# Substitutions in a nanobody against the formate dehydrogenase F4B subunit

The target was the formate dehydrogenase F4B subunit from Alphaproteobacteria.

Target sequence: MSEKAPEIDRFLALVAAAQAGDGRLTTIQAGLLVAAELGIAHDSRSFARRLGIAHSLVLRELNALTERNGVIEIVKRDPKTMRMHYTLPPASRRKHGRQSASH

Starting nanobody, numbered sequentially along the chain: DVQLVESGGGLVQAGGSLRLSCAASGFTSGFGIMYWGRQAPGKGREWVSGINVRTGSTYYASSVKGRFTISRDNAKNTLYLQMNNLKPEDTALYYCATYRLSSSPSERPGRYWGQGTQVTVSS

Predicted structure:
């Protein structure tokens, strides 16, 4: 049960917000992060298919994103299909605002 | 610049058919999904049908499935919506839309849509 238009609007707004917070992100890279956060996609092929983007382009943007520490983690690479599985780092490791160590 | 121009709307009696067209210009590649939406007077916008231009997969809202057919002419960058067995509740402004994600950090995500074409179904 999925209405494309409402989810697309929310998705694009979050992509723009991610870019506002990190000016180095392309819209595809921000899309990869937002899709993982929302549970829409966790691998390059699923993201490419669901957003209608060439898988090779997604792979290129994802690889470029992995060059940055703490932004994305690669879980697995499938050498036959080229599919890259990824996840977001835990909040305690993603960031600039550290959680307090004390309870 | 991206432009989407809809045409083919009009007045038709219930049970009739219309074919809408959406001519796209000002962009080449990078758009993956094109779709039709509609907005009836006094109501919110409703997603109607979409097509993944890379895979050819088509999607339909349950209210139009079996009656409407989306298609695309790749050579002309034109999106079509064939509407059959039209009902008064199909009366709305129909618009085509798309979005863009790119590899340029200087671009923001864009949603593009046309002015729409009016479809009026009389009983």
């Amino acid at each position: 049960m999925s209405e494309k238009a409402p989810e697309i609007d929310r998705f694009l707004a979050l992509v723009a917000a991610a870019q506002a917070g990190d000016g180095r992100l392309t819209t595809i890279q921000a899309g990869l992060l937002v899709a993982a956060e929302l549970g829409i996609a966790h691998d390059s092929r699923s993201f490419a298919r669901r957003l209608g983007i060439a898988h090779s382009l997604v792979l290129r943007e994802l690889n470029a994103l992995t060059e940055r520490n703490g932004v994305i983690e690669i879980v697995k690479r499938d050498p036959k299909t080229m599919r890259m599985h990824y996840t977001l780092p835990p909040a305690s490791r993603r960031k600039h605002g550290r959680q307090s160590a004390s309870h | 610049d991206v432009q989407l121009v809809e045409s083919g709307g009009g007045l038709v009696q219930a049970g009739g058919s219309l074919r809408l067209s959406c001519a796209a210009s000002g962009f080449t590649s990078g758009f993956g999904i094109m779709y039709w939406g509609r907005q009836a007077p006094g109501k919110g916008r409703e997603w109607v049908s979409g097509i993944n231009v890379r895979t050819g997969s088509t999607y339909y809202a349950s209210s139009v499935k079996g009656r409407f057919t989306i298609s695309r002419d790749n050579a002309k960058n034109t999106l079509y919506l064939q509407m059959n067995n039209l009902k008064p509740e199909d009366t709305a402004l129909y618009y085509c839309a798309t979005y863009r994600l790119s590899s340029s950090p200087s671009e923001r995500p864009g949603r593009y849509w046309g002015q729409g074409t009016q479809v009026t179904v009389s009983s």

Every structure and binding outcome described here was predicted by computation, and none was measured.

## 1. Proline 105 to leucine

The starting nanobody was the first parent, the design to which a substitution was applied and compared. Its Pro105, in the CDR3 loop, rested against target Thr26. For this binder, changing proline 105 to leucine was predicted to hinder binding severely. The variant could not be placed reliably on the target, so its contacts were unknown. Proline restricts the backbone, and losing its ring may have loosened the loop.

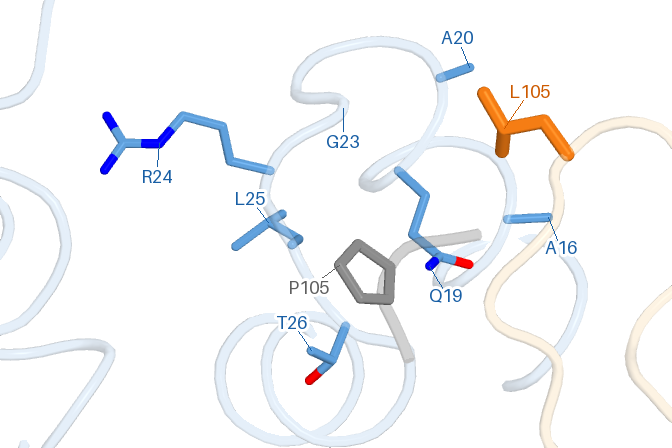
Proline 105 to leucine, overlaid on the parent's pose, with the old side chain gray, the new one orange and target residues blue, including Gln19, Arg24 and Thr26. Dashes in these pictures mark polar contacts in a single prediction; some don't hold up in repeat predictions, and the text doesn't count them.

## 2. Arginine 100 to proline

Arg100, in CDR3, had no consistent contact with the target. Relative to the parent, the proline variant greatly reduced predicted binding. No dependable model of the complex emerged. Proline removes a backbone NH and limits backbone angles, so it could have distorted the stretch carrying the binder's Tyr99 and Leu101, both of which touched the target.

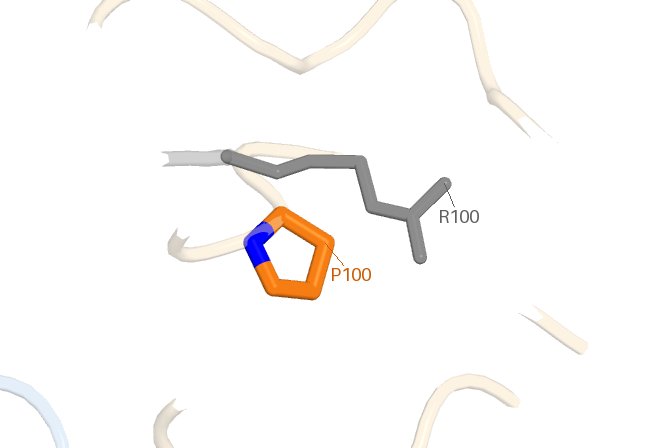
Arginine 100 to proline, with no target residue near enough to be drawn.

## 3. Serine 103 to arginine

Ser103 lay against Glu61 on a target helix. Substituting arginine at this CDR3 position strongly disfavored binding in the prediction. A salt bridge to the glutamate might have seemed plausible, but there was no trustworthy pose to support one. The long side chain may simply have lacked room.

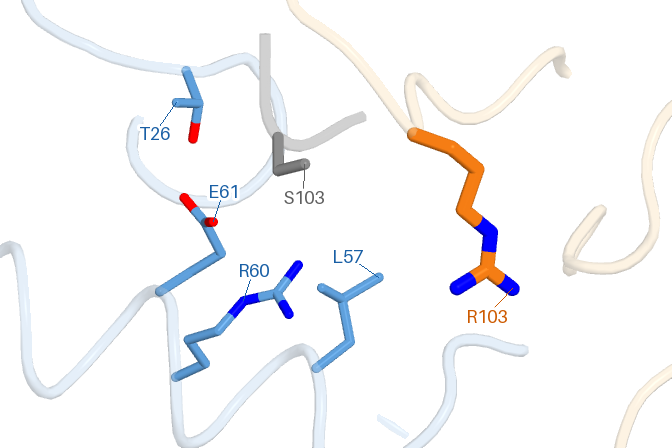
Serine 103 to arginine, overlaid on the parent's pose, near target Leu57, Arg60 and Glu61.

## 4. Serine 103 to aspartate

The same serine beside target Glu61 was replaced with a short, acidic residue. For this binder, aspartate was computed to be a major hindrance to binding. Its placement was uncertain. Repulsion from Glu61 could have contributed, but since both charges fared badly, the loss of serine's small size or hydroxyl was a simpler explanation.

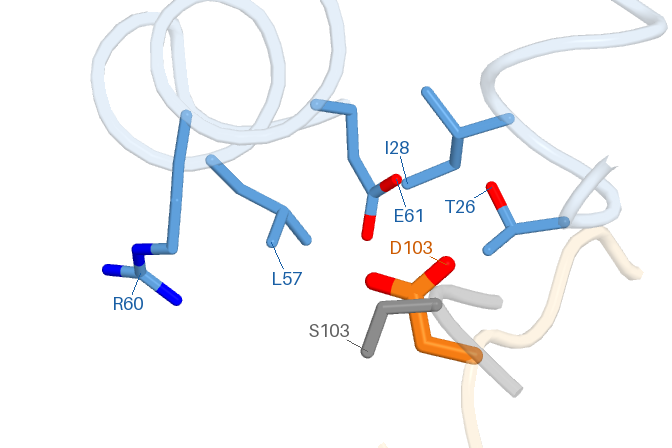
Serine 103 to aspartate, with target Thr26, Ile28, Arg60 and Glu61.

## 5. Serine 103 to glutamine

Glutamine offered a polar, uncharged replacement for the serine touching target Glu61. This variant lowered predicted binding far below the parent's. Again the complex was unresolved. With positive, negative and neutral replacements all disfavored, the likely common fault was that each was larger than serine.

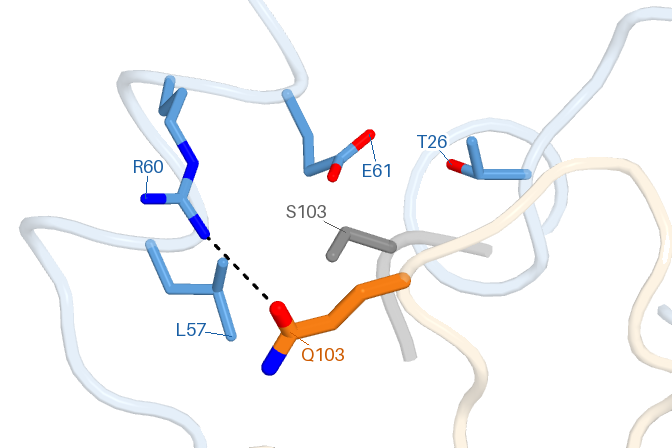
Serine 103 to glutamine, with target Thr26, Leu57, Arg60 and Glu61.

## 6. Proline 109 to phenylalanine

Pro109, in CDR3, sat on a largely nonpolar helical patch formed by target Leu12, Val15, Ala16 and Thr27. Phenylalanine at this position disfavored modelled binding. Its contacts could not be assigned with confidence. Although a hydrophobic residue suited the patch chemically, the aromatic ring was probably too bulky.

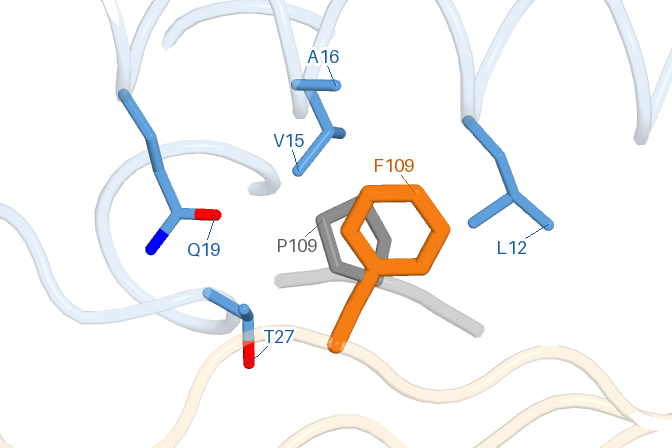
Proline 109 to phenylalanine, among target Leu12, Val15, Ala16 and Thr27.

## 7. Arginine 108 to threonine

Arg108, in CDR3, leaned on Gln19 of a target helix. For this binder, threonine in its place was predicted to impair binding greatly. No reliable bound arrangement was found. A short, branched side chain may have failed to reproduce arginine's packing, or may have altered the local backbone.

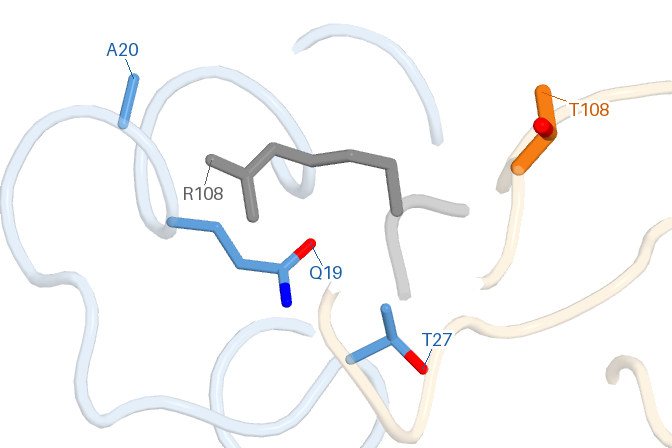
Arginine 108 to threonine, overlaid on the parent's pose, near target Gln19, Ala20 and Thr27.

## 8. Arginine 54 to phenylalanine

In CDR2, Arg54 lay along the target loop of Gly52, Ile53 and Ala54. The phenylalanine variant reduced expected binding relative to the parent. The model left its position on the target in doubt. A rigid ring perhaps followed this loop less well than arginine's flexible chain, and it offered no side-chain hydrogen-bond donors.

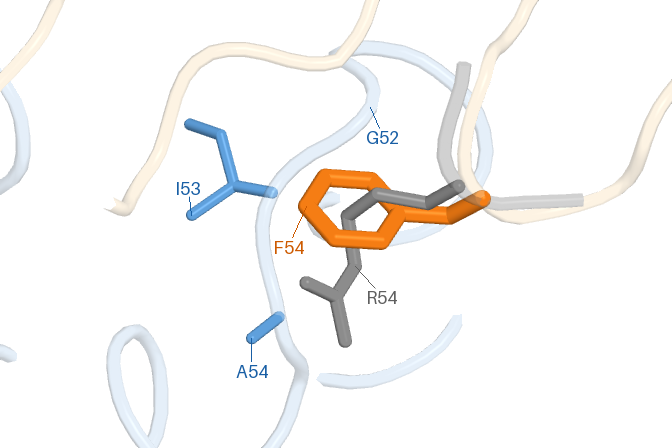
Arginine 54 to phenylalanine, beside target Gly52, Ile53 and Ala54.

## 9. Serine 104 to tyrosine

Ser104 only grazed target Thr26 and Thr27. Tyrosine at this CDR3 position heavily disfavored predicted binding. There was no credible pose from which to read new contacts. Because serine had touched so little, its value may have lain in shaping the loop, a role that a large ring might not fill.

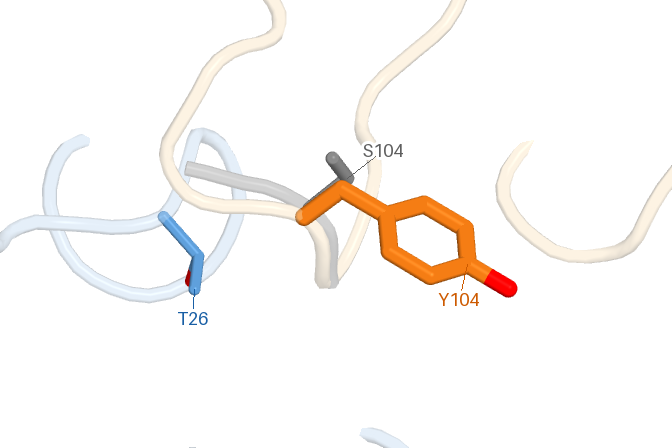
Serine 104 to tyrosine, next to target Thr26.

## 10. Serine 104 to glycine

Glycine removed the side chain from the same serine at the edge of target Thr26 and Thr27. For this binder, the substitution was predicted to hinder binding sharply. The bound geometry was again uncertain. Crowding could not explain both tyrosine and glycine, which suggested that serine itself supported the loop's conformation, possibly through its hydroxyl.

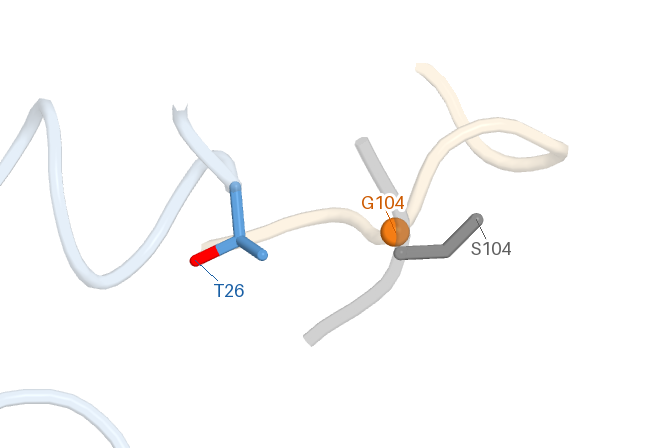
Serine 104 to glycine, overlaid on the parent's pose, next to target Thr26.

## 11. Proline 109 to valine

Valine replaced the CDR3 proline that contacted target Leu12, Val15, Ala16 and Thr27. This variant greatly improved predicted binding and became the new parent. Val109 packed against target Val15 and Thr27, so the gain was not explained by any new partner. Its compact hydrophobic side chain may have fitted where phenylalanine could not, while releasing a backbone constraint imposed by proline.

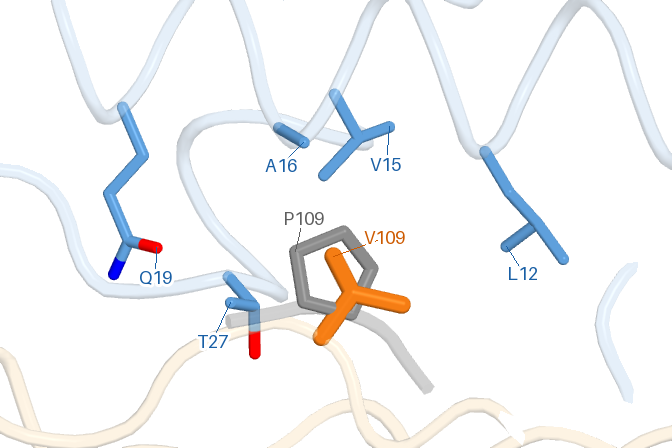
Proline 109 to valine, among target Leu12, Val15, Ala16 and Thr27.

## 12. Threonine 55 to aspartate

In the parent now carrying Val109, Thr55 of CDR2 made only glancing contact with target Arg49. Aspartate here had an essentially neutral influence on computed binding and was not carried forward from this trial. Asp55 likewise just brushed Arg49. The opposite charges formed no salt bridge, which may explain why so little changed.

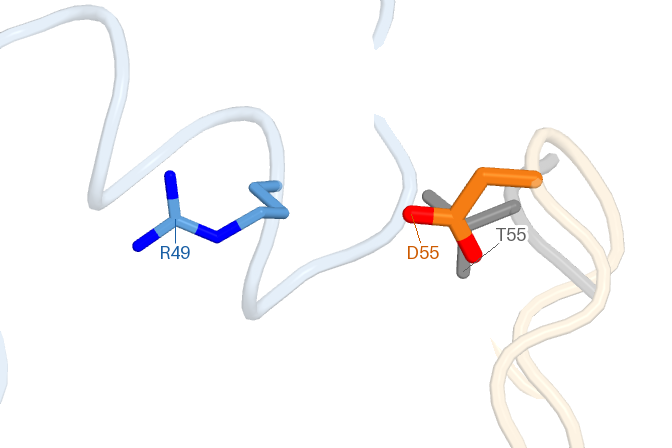
Threonine 55 to aspartate, near target Arg49.

## 13. Serine 29 to glutamate

Ser29, in CDR1, made no lasting contact with the target. For this binder, changing serine 29 to glutamate was predicted to help binding, and Glu29 joined Val109 in the parent.

Glu29 packed against target Leu57 and formed a salt bridge with target Arg60. Its added reach and negative charge probably let CDR1 engage this helix. Elsewhere, binder Arg54 gained a hydrogen bond to the backbone of target Gly52, and binder Pro105 came against target Arg24, while binder Tyr35 lost a hydrogen bond to target Asp9.

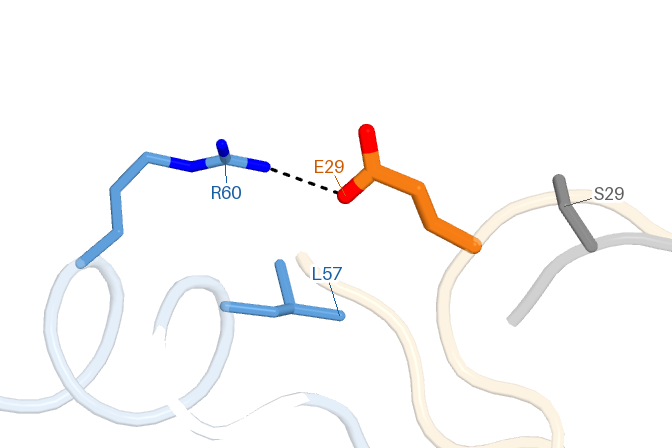
Serine 29 to glutamate, with the old binder overlaid on the new pose, near target Leu57 and Arg60.

## 14. Glycine 32 to threonine

Gly32, in CDR1, lightly touched target Leu51, Gly52 and Ile53. Relative to the parent, the threonine variant reduced predicted binding by a wide margin.

Thr32 packed against target Gly52 and hydrogen-bonded to its backbone. Binder Tyr35 also gained contact with target Ile8, and binder Ser102 gained a backbone-to-backbone hydrogen bond with target Thr27. However, binder Glu29 lost its salt bridge to target Arg60, and binder Arg54 lost both its hydrogen bond to Gly52 and its packing against Ile53. Making room for threonine apparently disturbed interactions worth more than those it added.

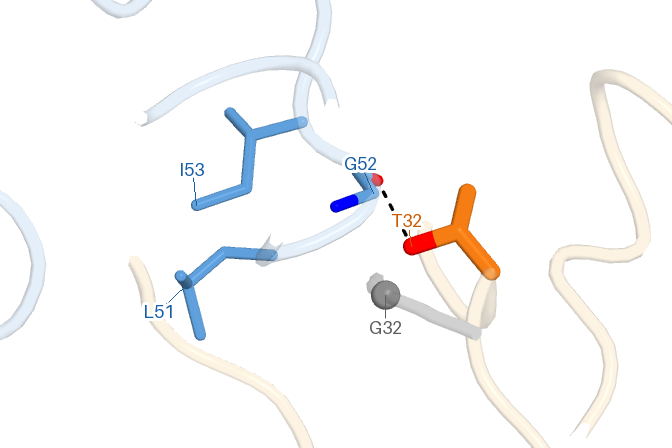
Glycine 32 to threonine, beside target Leu51, Gly52 and Ile53.

## 15. Leucine 101 to aspartate

Leu101 nestled against target Thr27, Ile28 and Ile53. Aspartate in this part of CDR3 strongly disfavored modelled binding. The variant had no well-defined position on the target. The substitution probably sacrificed hydrophobic packing and added the cost of stripping water from a charge beside the isoleucines.

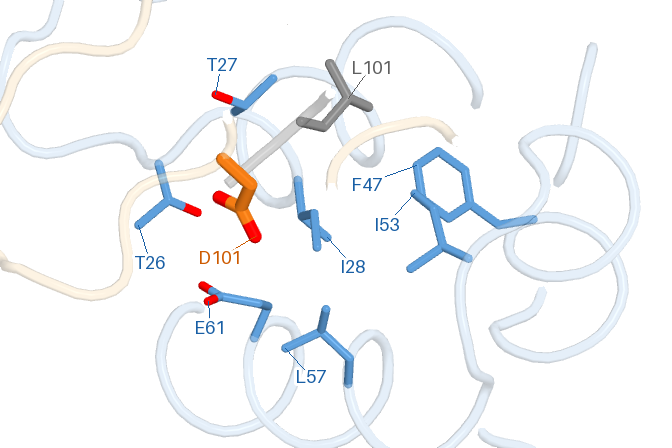
Leucine 101 to aspartate, among target residues including Thr27, Ile28, Phe47 and Ile53.

## 16. Glutamate 107 to methionine

Glu107, in CDR3, used its backbone to hydrogen-bond to target Gln19. For this binder, methionine was predicted to hinder binding badly. No convincing complex was obtained. The parent's contact did not explain this, since methionine has the same backbone groups. Glutamate's side chain may have helped organize the loop within the nanobody.

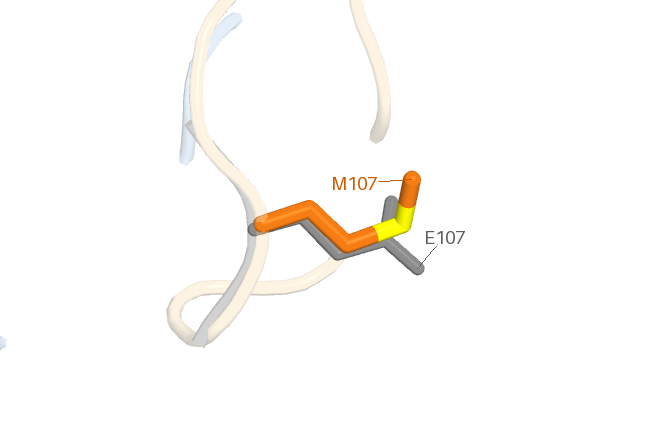
Glutamate 107 to methionine, with no target residue close enough to be shown.

## 17. Threonine 55 to aspartate

Thr55 of CDR2, still skimming target Arg49, was changed to aspartate in the parent carrying both Glu29 and Val109. The variant improved predicted binding and became the parent.

Asp55 remained only marginally in contact with Arg49, while binder Ile33 gained packing against target Gly52. Longer-range attraction or a small shift of the loops could have helped, though the contacts did not settle the cause. The same substitution had been neutral before Glu29 was present, so its value appeared to depend on the surrounding sequence.

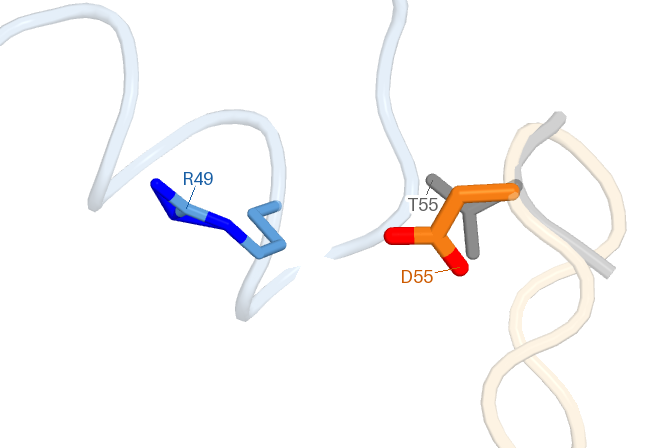
Threonine 55 to aspartate, shown with target Arg49.

## The best design and what the target favors

The best design combined proline 109 to valine, serine 29 to glutamate and threonine 55 to aspartate. Its predicted binding was far better than that of the starting nanobody, and its interface was modelled with confidence.

Final sequence: DVQLVESGGGLVQAGGSLRLSCAASGFTEGFGIMYWGRQAPGKGREWVSGINVRDGSTYYASSVKGRFTISRDNAKNTLYLQMNNLKPEDTALYYCATYRLSSSPSERVGRYWGQGTQVTVSS

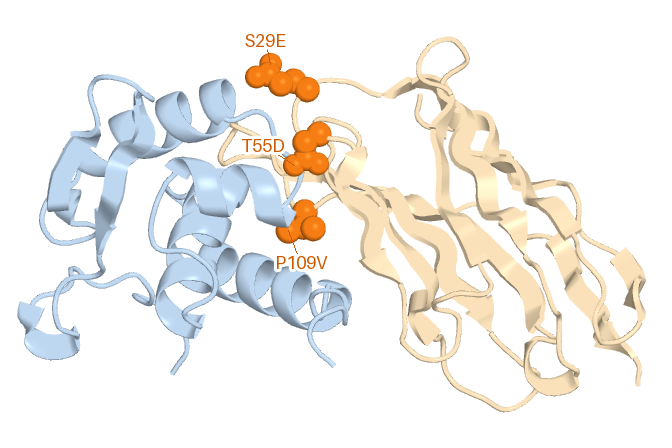
The whole final complex, with the target pale blue, the binder pale orange and the side chains that differ from the start as orange spheres.

The predictions favored a binder whose CDR3 supplied well-fitted hydrophobic side chains. In the final model, Val109 met target Leu12, Val15, Ala16 and Thr27; Leu101 met target Thr27, Ile28 and Ile53; and Tyr99, which was never varied, met target Ile8, Leu12 and Leu51.

Hydrogen bonds involving the backbone accompanied this packing. Binder Ile33, Asn52 and Arg54 bonded to the target backbone at Leu51, Arg49 and Gly52, respectively. The backbone of binder Ser102 engaged target Thr26 through Ile28, and those of Pro105 and Glu107 engaged target Gln19. Charges were complementary, with binder Glu29 paired to target Arg60 and binder Arg111 to target Asp9. Aspartate at binder position 55 was favored once Glu29 was present.

Among the residues tried, the predictions favored keeping the binder's Gly32 and Ser103 small, Arg54 and Arg108 long and flexible, and the likely loop-shaping residues Arg100, Ser104, Pro105 and Glu107 unchanged. They argued against phenylalanine at 54 or 109, against a negative charge at 101, and against assuming that a residue with little target contact was free to change.